The target is the Hpt domain-containing protein from Holdemania filiformis.

Target sequence: MTVEQCYKQLGGDYADIIRRMRTDERVIKFLGMLLRDDSFCQLKTALENEDYETAFRASHTLKGVLLNLSLTSQARVISELTEVLRARQANEQIGPLFDQAEMAYRQLTAVIEDLLGKKEQS

Starting binder sequence: SREIEELMDAITDSLSKRKNLETMREMMPKVAPLFEEVAELDESDPAAVREIIRKQKELLAKIEALRAQE

Computed backbone of the complex, before any changes:
């Protein structure tokens, strides 16, 4: 899988990220950083504990990282949840929006792992 | 310019090899605007090139200083 194919599968903006970073090699290094980011795990745990302050901060951080990497479709999914969490209180839309965010995040990590060869390398 | 590319590599390597996510999160908001400035750079303008290089060196030094605190 190429970096361009990775961005296409994720609905990201490859032209934008390569304009800024100039090489696929730099993009690959920053995508590897995204796999180490724990904002999604923090978000999930915070929602399980009804900690809406921590949930908002985690989702806002994840949105920022995704935008910085031009992963715009992924960022849009997280942004919808972030806007509801901004009130820092229970809301009936949090559950459905988190389910969408979790599905998008699982796709994100699976595609990046395939790009990096982590599933198939010995 | 070659120096700009070398400094982009150095910043990328220093930040991407972090095991500690706090340095990445603190510095990414500063790195992203600088990469945007590089993308918009008119490389035929020597003053603009020198200013970008100065900013890259300053940012790299700050990332390296944060690493030393770990």
């Amino acid at each position: 899988m190429t970096v361009e194919q990775c961005y296409k599968q994720l609905g990201g903006d490859y032209a934008d990220i390569i304009r800024r970073m100039r090489t696929d090699e730099r993009v690959i290094k920053f995508l590897g950083m995204l796999l180490r980011d724990d904002s999604f795990c923090q978000l999930k745990t915070a929602l399980e504990n009804e900690d809406y302050e921590t949930a908002f901060r985690a989702s806002h951080t994840l949105k920022g990282v995704l935008l910085n990497l031009s992963l715009t479709s992924q960022a849009r999914v997280i942004s919808e949840l972030t806007e509801v969490l901004r009130a820092r209180q229970a809301n009936e839309q949090i559950g459905p929006l988190f389910d969408q965010a979790e599905m998008a995040y699982r796709q994100l990590t699976a595609v990046i792992e395939d790009l990096l060869g982590k599933k198939e390398q010995s | 310019s070659r120096e700009i590319e070398e400094l982009m590599d150095a910043i990328t390597d220093s930040l991407s090899k972090r095991k500690n996510l706090e340095t990445m999160r603190e510095m990414m908001p500063k790195v992203a605007p600088l990469f945007e400035e590089v993308a918009e750079l008119d490389e035929s303008d020597p003053a603009a090139v020198r200013e970008i290089i100065r900013k890259q060196k300053e940012l790299l030094a700050k990332i390296e200083a944060l690493r030393a605190q770990e």

All structures and binding effects here are model predictions, not experimental findings.

## Trial 1

Summary for Ala32→Asn: a predicted improvement over the starting design. In the binder's second helix, Ala32 only grazes target Asn68, whereas asparagine rests against target Arg20 and hydrogen-bonds to it. That added polar contact probably explains the gain, and this design becomes the current lead.

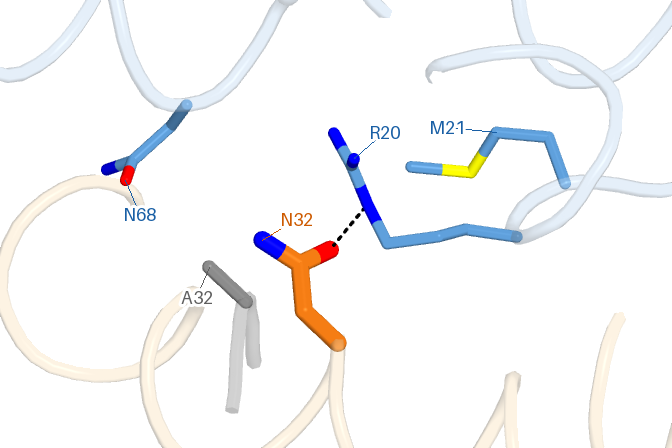
Ala32→Asn beside target Arg20, Met21 and Asn68, with the old side chain gray, the new one orange and target residues blue. Here and below, any dashes link polar atoms that lie close in one sampled model; a bond that most other predictions lack is treated as absent in the text.

## Trial 2

The short version for Ser16→Pro: much weaker predicted binding. Ser16, in the first helix, touches target Lys29 and Met33 and hydrogen-bonds to the backbone at target Arg36. Proline keeps only a faint contact with Met33, and its ring may also distort the helix.

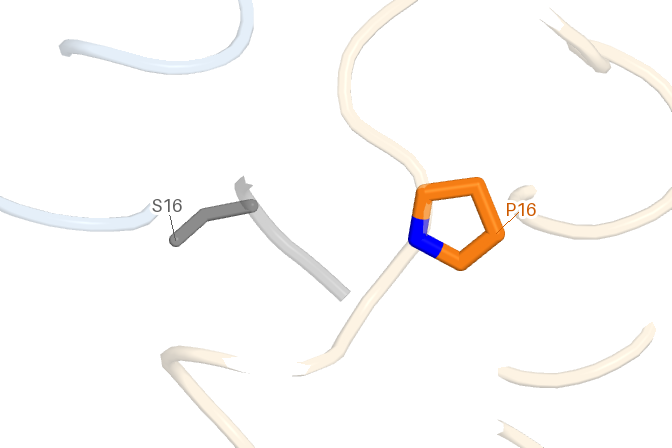
Ser16→Pro, with the old binder overlaid on the new pose and no target residue near enough to show.

## Trial 3

Given Thr12→Phe and Ala39→Leu, the model expects greatly diminished binding. Thr12, in the first helix, nestles among target Arg26, Lys29 and Phe30. Phenylalanine meets target Arg20 and Met21 instead, and binder Glu5 loses its salt bridges to target Arg22 and Arg26. Leu39, in the second helix, hardly engages the target, like the alanine before it. The ring may be too bulky, though neither mutation is tested alone.

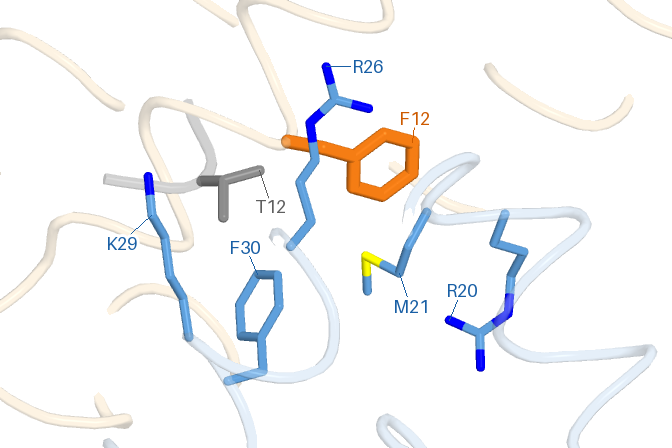
Thr12→Phe with target Arg20, Met21, Arg26, Lys29 and Phe30.

## Trial 4

Predicted binding after Ser16→Gln and Ala39→Met is far worse than that of the current lead. Gln16 adds a hydrogen bond to target Arg36 and trades target Met33 for Phe30. Met39 leans on target Arg22, while binder Val38 loses contact with that arginine. These changes do not readily explain so large a drop.

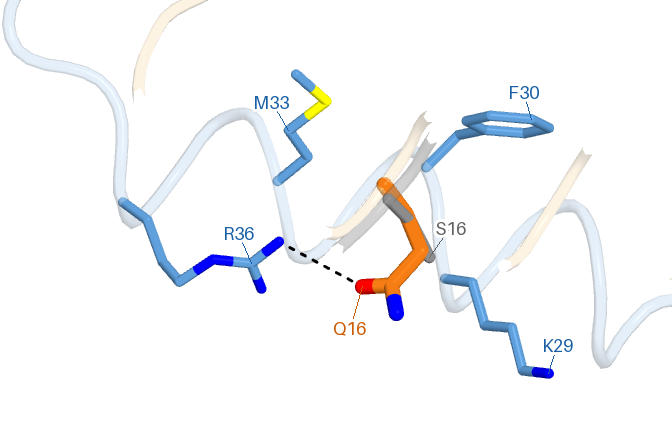
Ser16→Gln with target Lys29, Phe30, Met33 and Arg36.

## Trial 5

Summary for Asn32→Ala and Glu36→Gln: a predicted setback. Ala32 still touches target Arg20 but cannot hydrogen-bond to it. In the same helix, neutral Gln36 gives up glutamate's salt bridge to target Arg19. Both losses may matter, although undoing trial 1 could be enough by itself.

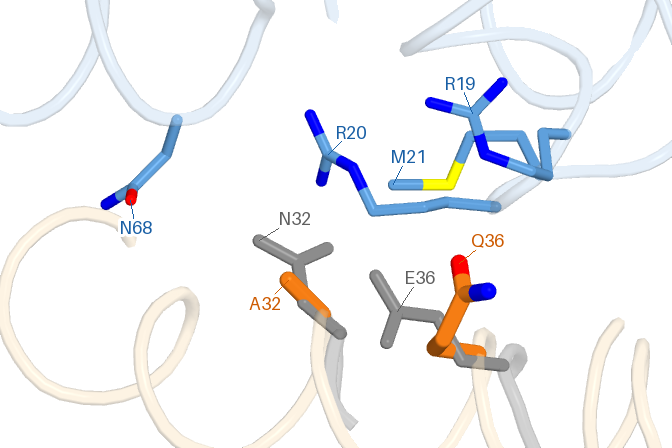
Asn32→Ala and Glu36→Gln with target Arg19, Arg20, Met21 and Asn68.

## Trial 6

The short version for Arg2→Glu and Glu36→Asp: likely better binding, by the model's estimate. Binder position 2 has no stable target contact either way. The shorter Asp36 keeps the salt bridge to target Arg19, and binder Asn32 gains a hydrogen bond to the backbone of target Asn68. A more negative binder may also suit this arginine-rich surface, but the credit cannot be divided. Both mutations enter the current lead.

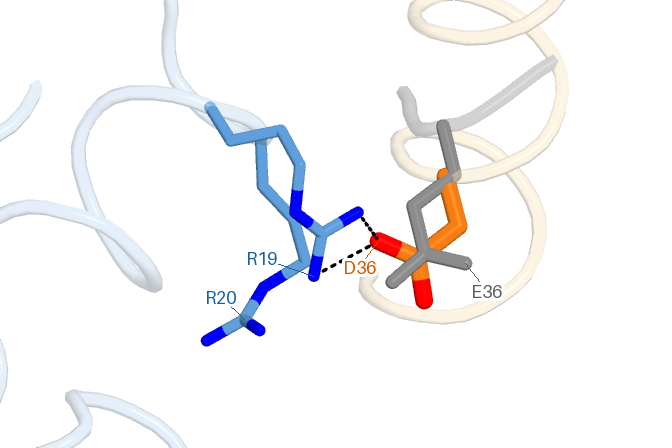
Glu36→Asp with target Arg19 and Arg20.

## Trial 7

Given Thr12→Phe and Asp36→His, the model expects sharply diminished binding. It cannot place the binder reliably, so the new contacts are unknown. The pair removes the small threonine beside target Phe30 and the acid that pairs with target Arg19, and either could contribute.

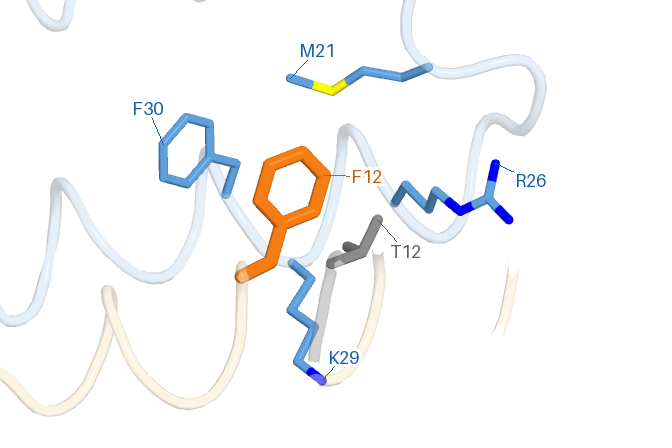
Thr12→Phe in an uncertain pose, with target Met21, Arg26, Lys29 and Phe30.

## Trial 8

Predicted binding after Arg18→Tyr and Ala39→Gln falls far below that of the current lead. Arg18, in the loop after the binder's first helix, brushes target Met33 and Arg36, while tyrosine brushes only Met33. Gln39 lies more firmly against target Arg19 than alanine does. The contacts leave the drop unexplained, but this is another poor result with a larger residue at position 39.

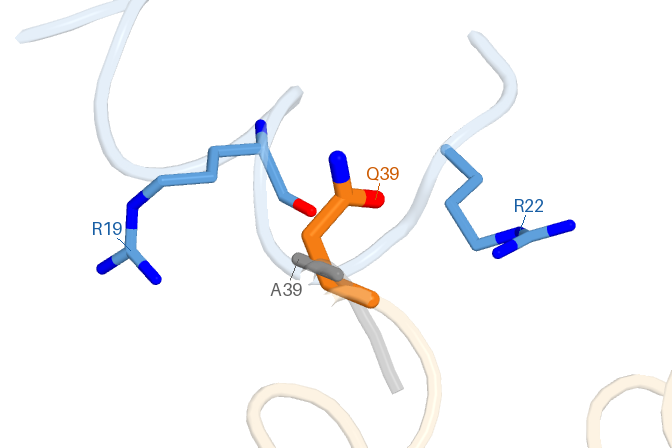
Ala39→Gln with target Arg19 and Arg22.

## Trial 9

Summary for Lys19→Arg: a large predicted setback. This binder loop residue keeps its charge and merely shifts its faint contact from target Met33 to Arg36 and Asp37. The contacts offer no clear reason for the loss.

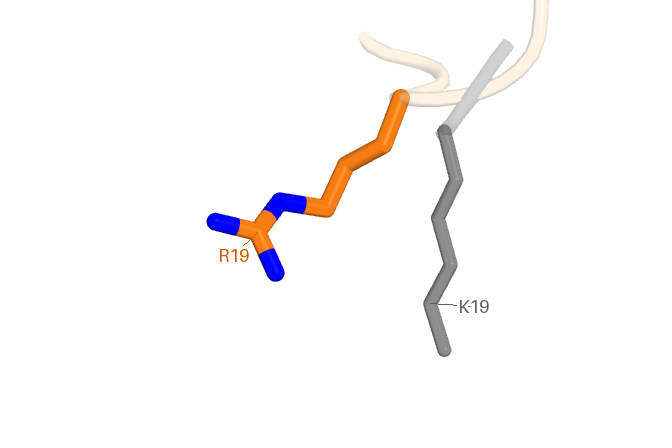
Lys19→Arg, with no target residue near enough to show.

## Trial 10

The short version for Asp13→Ala: weaker predicted binding. Asp13, in the first helix, forms a salt bridge with target Lys29, while alanine makes no lasting contact. With nothing else mutated, this is good evidence that the charge pair helps in the model.

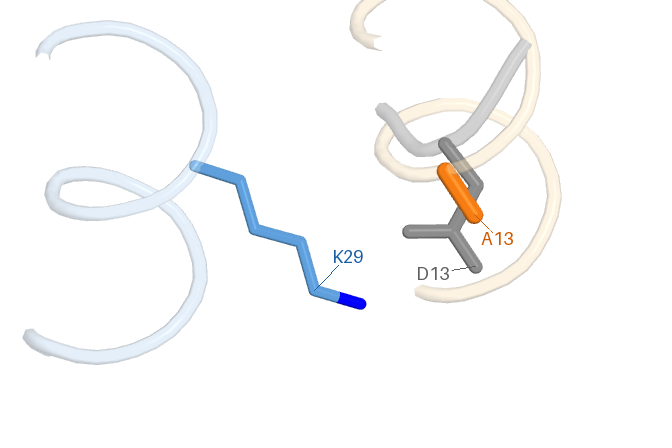
Asp13→Ala with target Lys29.

## Trial 11

Given Asn32→Trp, the model expects diminished binding. Tryptophan spreads across target Arg20, Met21, Phe30, Asn68 and Leu69, but forfeits asparagine's hydrogen bonds to Arg20 and Asn68. Binder Leu21 also loses its hold on target Leu34 and Asp37. With alanine also predicted to be worse, position 32 seems to reward a compact hydrogen-bonding group more than bulk.

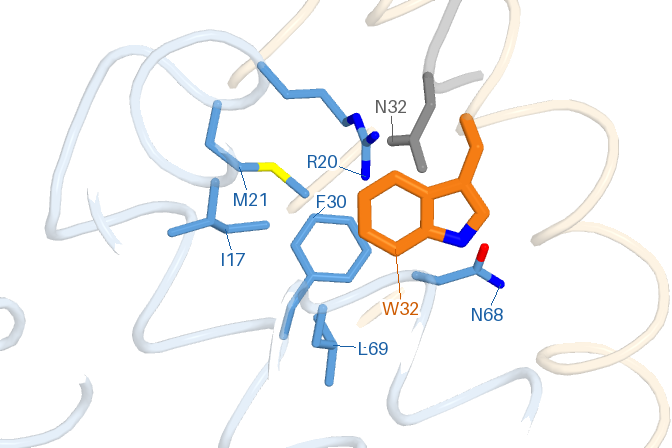
Asn32→Trp with target Ile17, Arg20, Met21, Phe30, Asn68 and Leu69.

## Trial 12

Predicted binding after Arg18→Asn and Phe35→His is worse than that of the current lead. Asn18 keeps arginine's light contacts. Phe35, in the second helix, covers target Arg20 and Met21, whereas the smaller, more polar histidine reaches only Arg20. Losing the hydrophobic contact with methionine is a plausible cause, though the loop mutation may contribute.

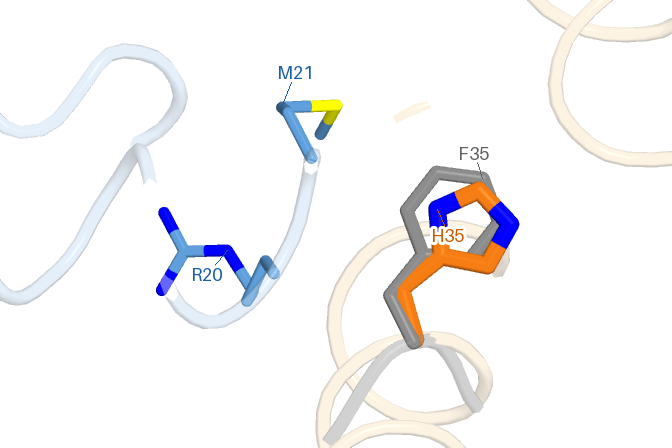
Phe35→His with target Arg20 and Met21.

## Trial 13

Summary for Asp36→Asn and Glu43→Asp: a predicted setback. Asn36 has nearly the shape of aspartate but offers target Arg19 a hydrogen bond in place of a salt bridge. In the loop after the second helix, Asp43 loses glutamate's marginal contact with target Arg22. The missing charge at position 36 is the likelier cause.

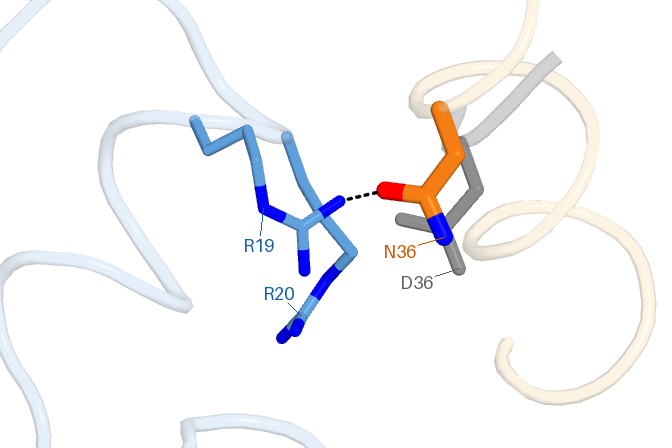
Asp36→Asn with target Arg19 and Arg20.

## Trial 14

The short version for Asp9→Ala and Phe35→Leu: much weaker predicted binding. Ala9, in the first helix, cannot keep aspartate's salt bridge to target Arg26. Leu35, like histidine earlier, touches target Arg20 but misses Met21, and binder Asn32 loses its bond to the backbone of target Asn68. Both helices give up contacts, so the drop may be shared.

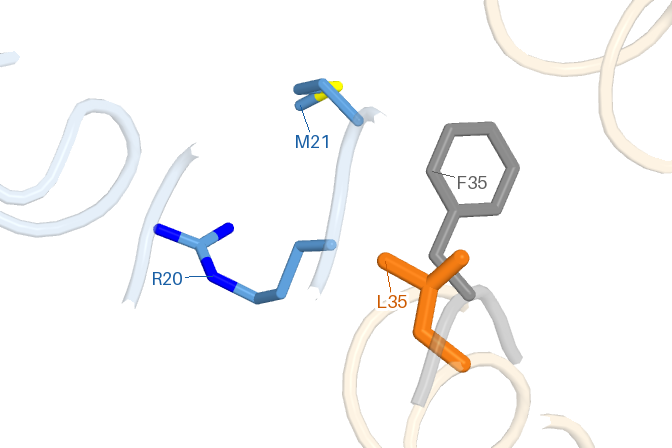
Phe35→Leu with target Arg20 and Met21.

## Trial 15

Given Ser16→Glu, the model expects diminished binding. Glutamate keeps serine's backbone hydrogen bond and adds a salt bridge to target Arg36, but binder Leu21 loses contact with target Met33, Leu34 and Asp37. A longer side chain here may unsettle the neighbouring loop, which would also fit the result with glutamine.

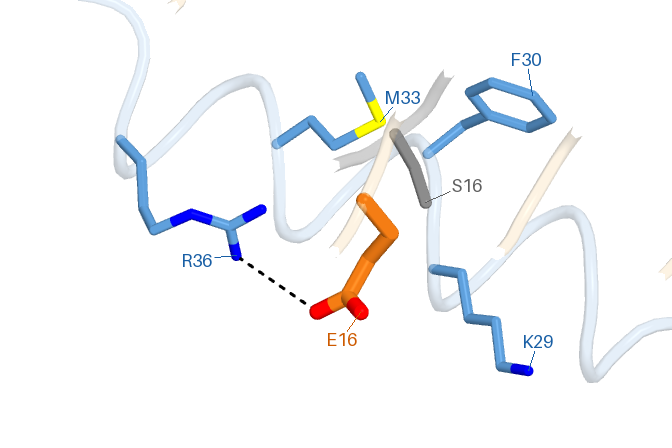
Ser16→Glu with target Lys29, Phe30, Met33 and Arg36.

## Trial 16

Predicted binding after Leu21→Ala and Met24→Leu is better than that of the current lead. In the loop, Leu21 contacts target Met33, Leu34, Asp37, Leu62 and Val65, while alanine touches just target Asp38. In the second helix, Leu24 keeps methionine's contacts with Met33 and Val65, drops target Phe30 and Leu69, and picks up Leu34. Elsewhere, binder Leu15 reaches Met33, and binder Asp36 gains a salt bridge to target Arg20 as Asn32 loses its hydrogen bond there.

The smaller loop residue may let the binder seat differently on this hydrophobic patch. Both mutations are carried forward.

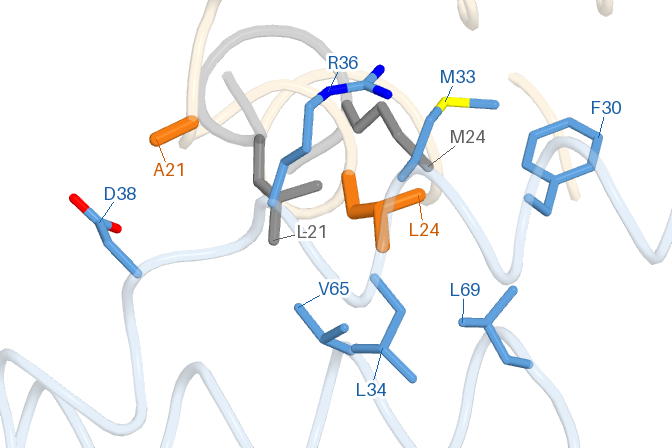
Leu21→Ala and Met24→Leu, with the old binder overlaid on the new pose, beside target Phe30, Met33, Leu34, Arg36, Asp38, Val65 and Leu69.

## Trial 17

Summary for Leu24→Met and Asp36→Gln: a predicted setback. Met24 extends leucine's contacts to target Phe30, Asp37 and Leu69, but Gln36 loses the salt bridges to target Arg19 and Arg20. The lost charge probably matters, as in earlier trials, though the methionine cannot be judged separately.

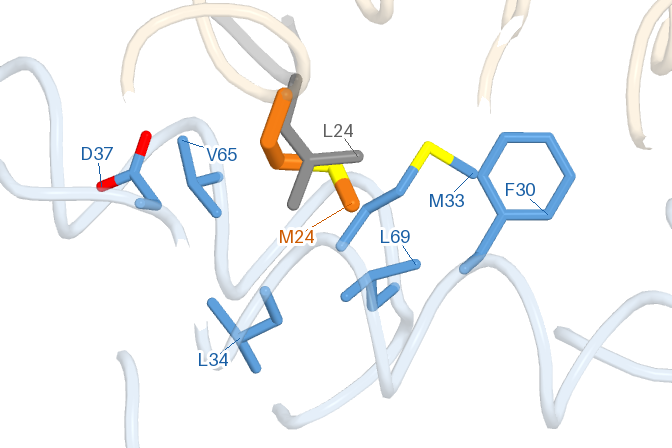
Leu24→Met with target Phe30, Met33, Leu34, Asp37, Val65 and Leu69.

## What the predictions favor

The best design comes from trial 16 and carries Arg2→Glu, Leu21→Ala, Met24→Leu, Ala32→Asn and Glu36→Asp. Its predicted binding is far better than that of the starting design, and its interface is modelled with confidence.

Final binder sequence: SEEIEELMDAITDSLSKRKNAETLREMMPKVNPLFDEVAELDESDPAAVREIIRKQKELLAKIEALRAQE

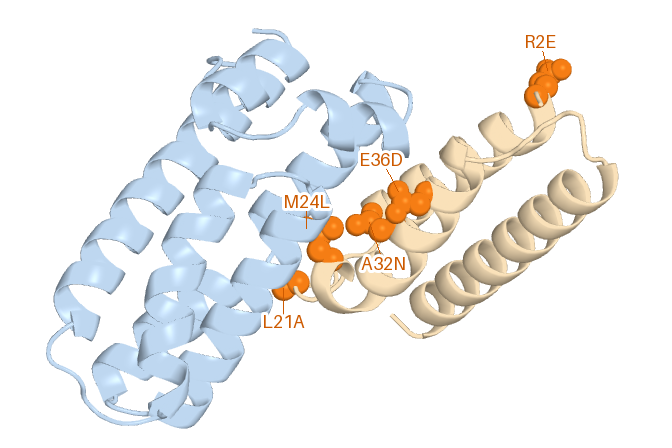
The final complex, with the target pale blue, the binder pale orange and side chains that differ from the start as orange spheres.

The predictions favor acidic binder residues facing the target's basic ones: Glu5 with target Arg22 and Arg26, Asp9 with Arg26, Asp13 with Lys29, and Asp36 with Arg19 and Arg20. Binder Leu15, Leu24 and Met28 supply hydrophobic cover for the patch formed by target Phe30, Met33, Leu34 and Val65, with a small alanine at binder position 21 alongside. Binder Phe35 reaches target Met21 where histidine and leucine do not, and position 32 does best with asparagine, which ends up hydrogen-bonded to target Asn68.

The predictions also favor keeping binder Thr12, Ser16 and Ala39 small, and leaving Arg18 and Lys19 alone. Changes to avoid include proline at 16, tryptophan at 32 and neutralizing the interface acids. The evidence at positions 9, 12, 18, 21, 24, 35, 36 and 39 comes only from paired mutations and is less certain. Extra contacts alone are a poor guide, since several larger side chains touch more of the target in designs predicted to bind less well.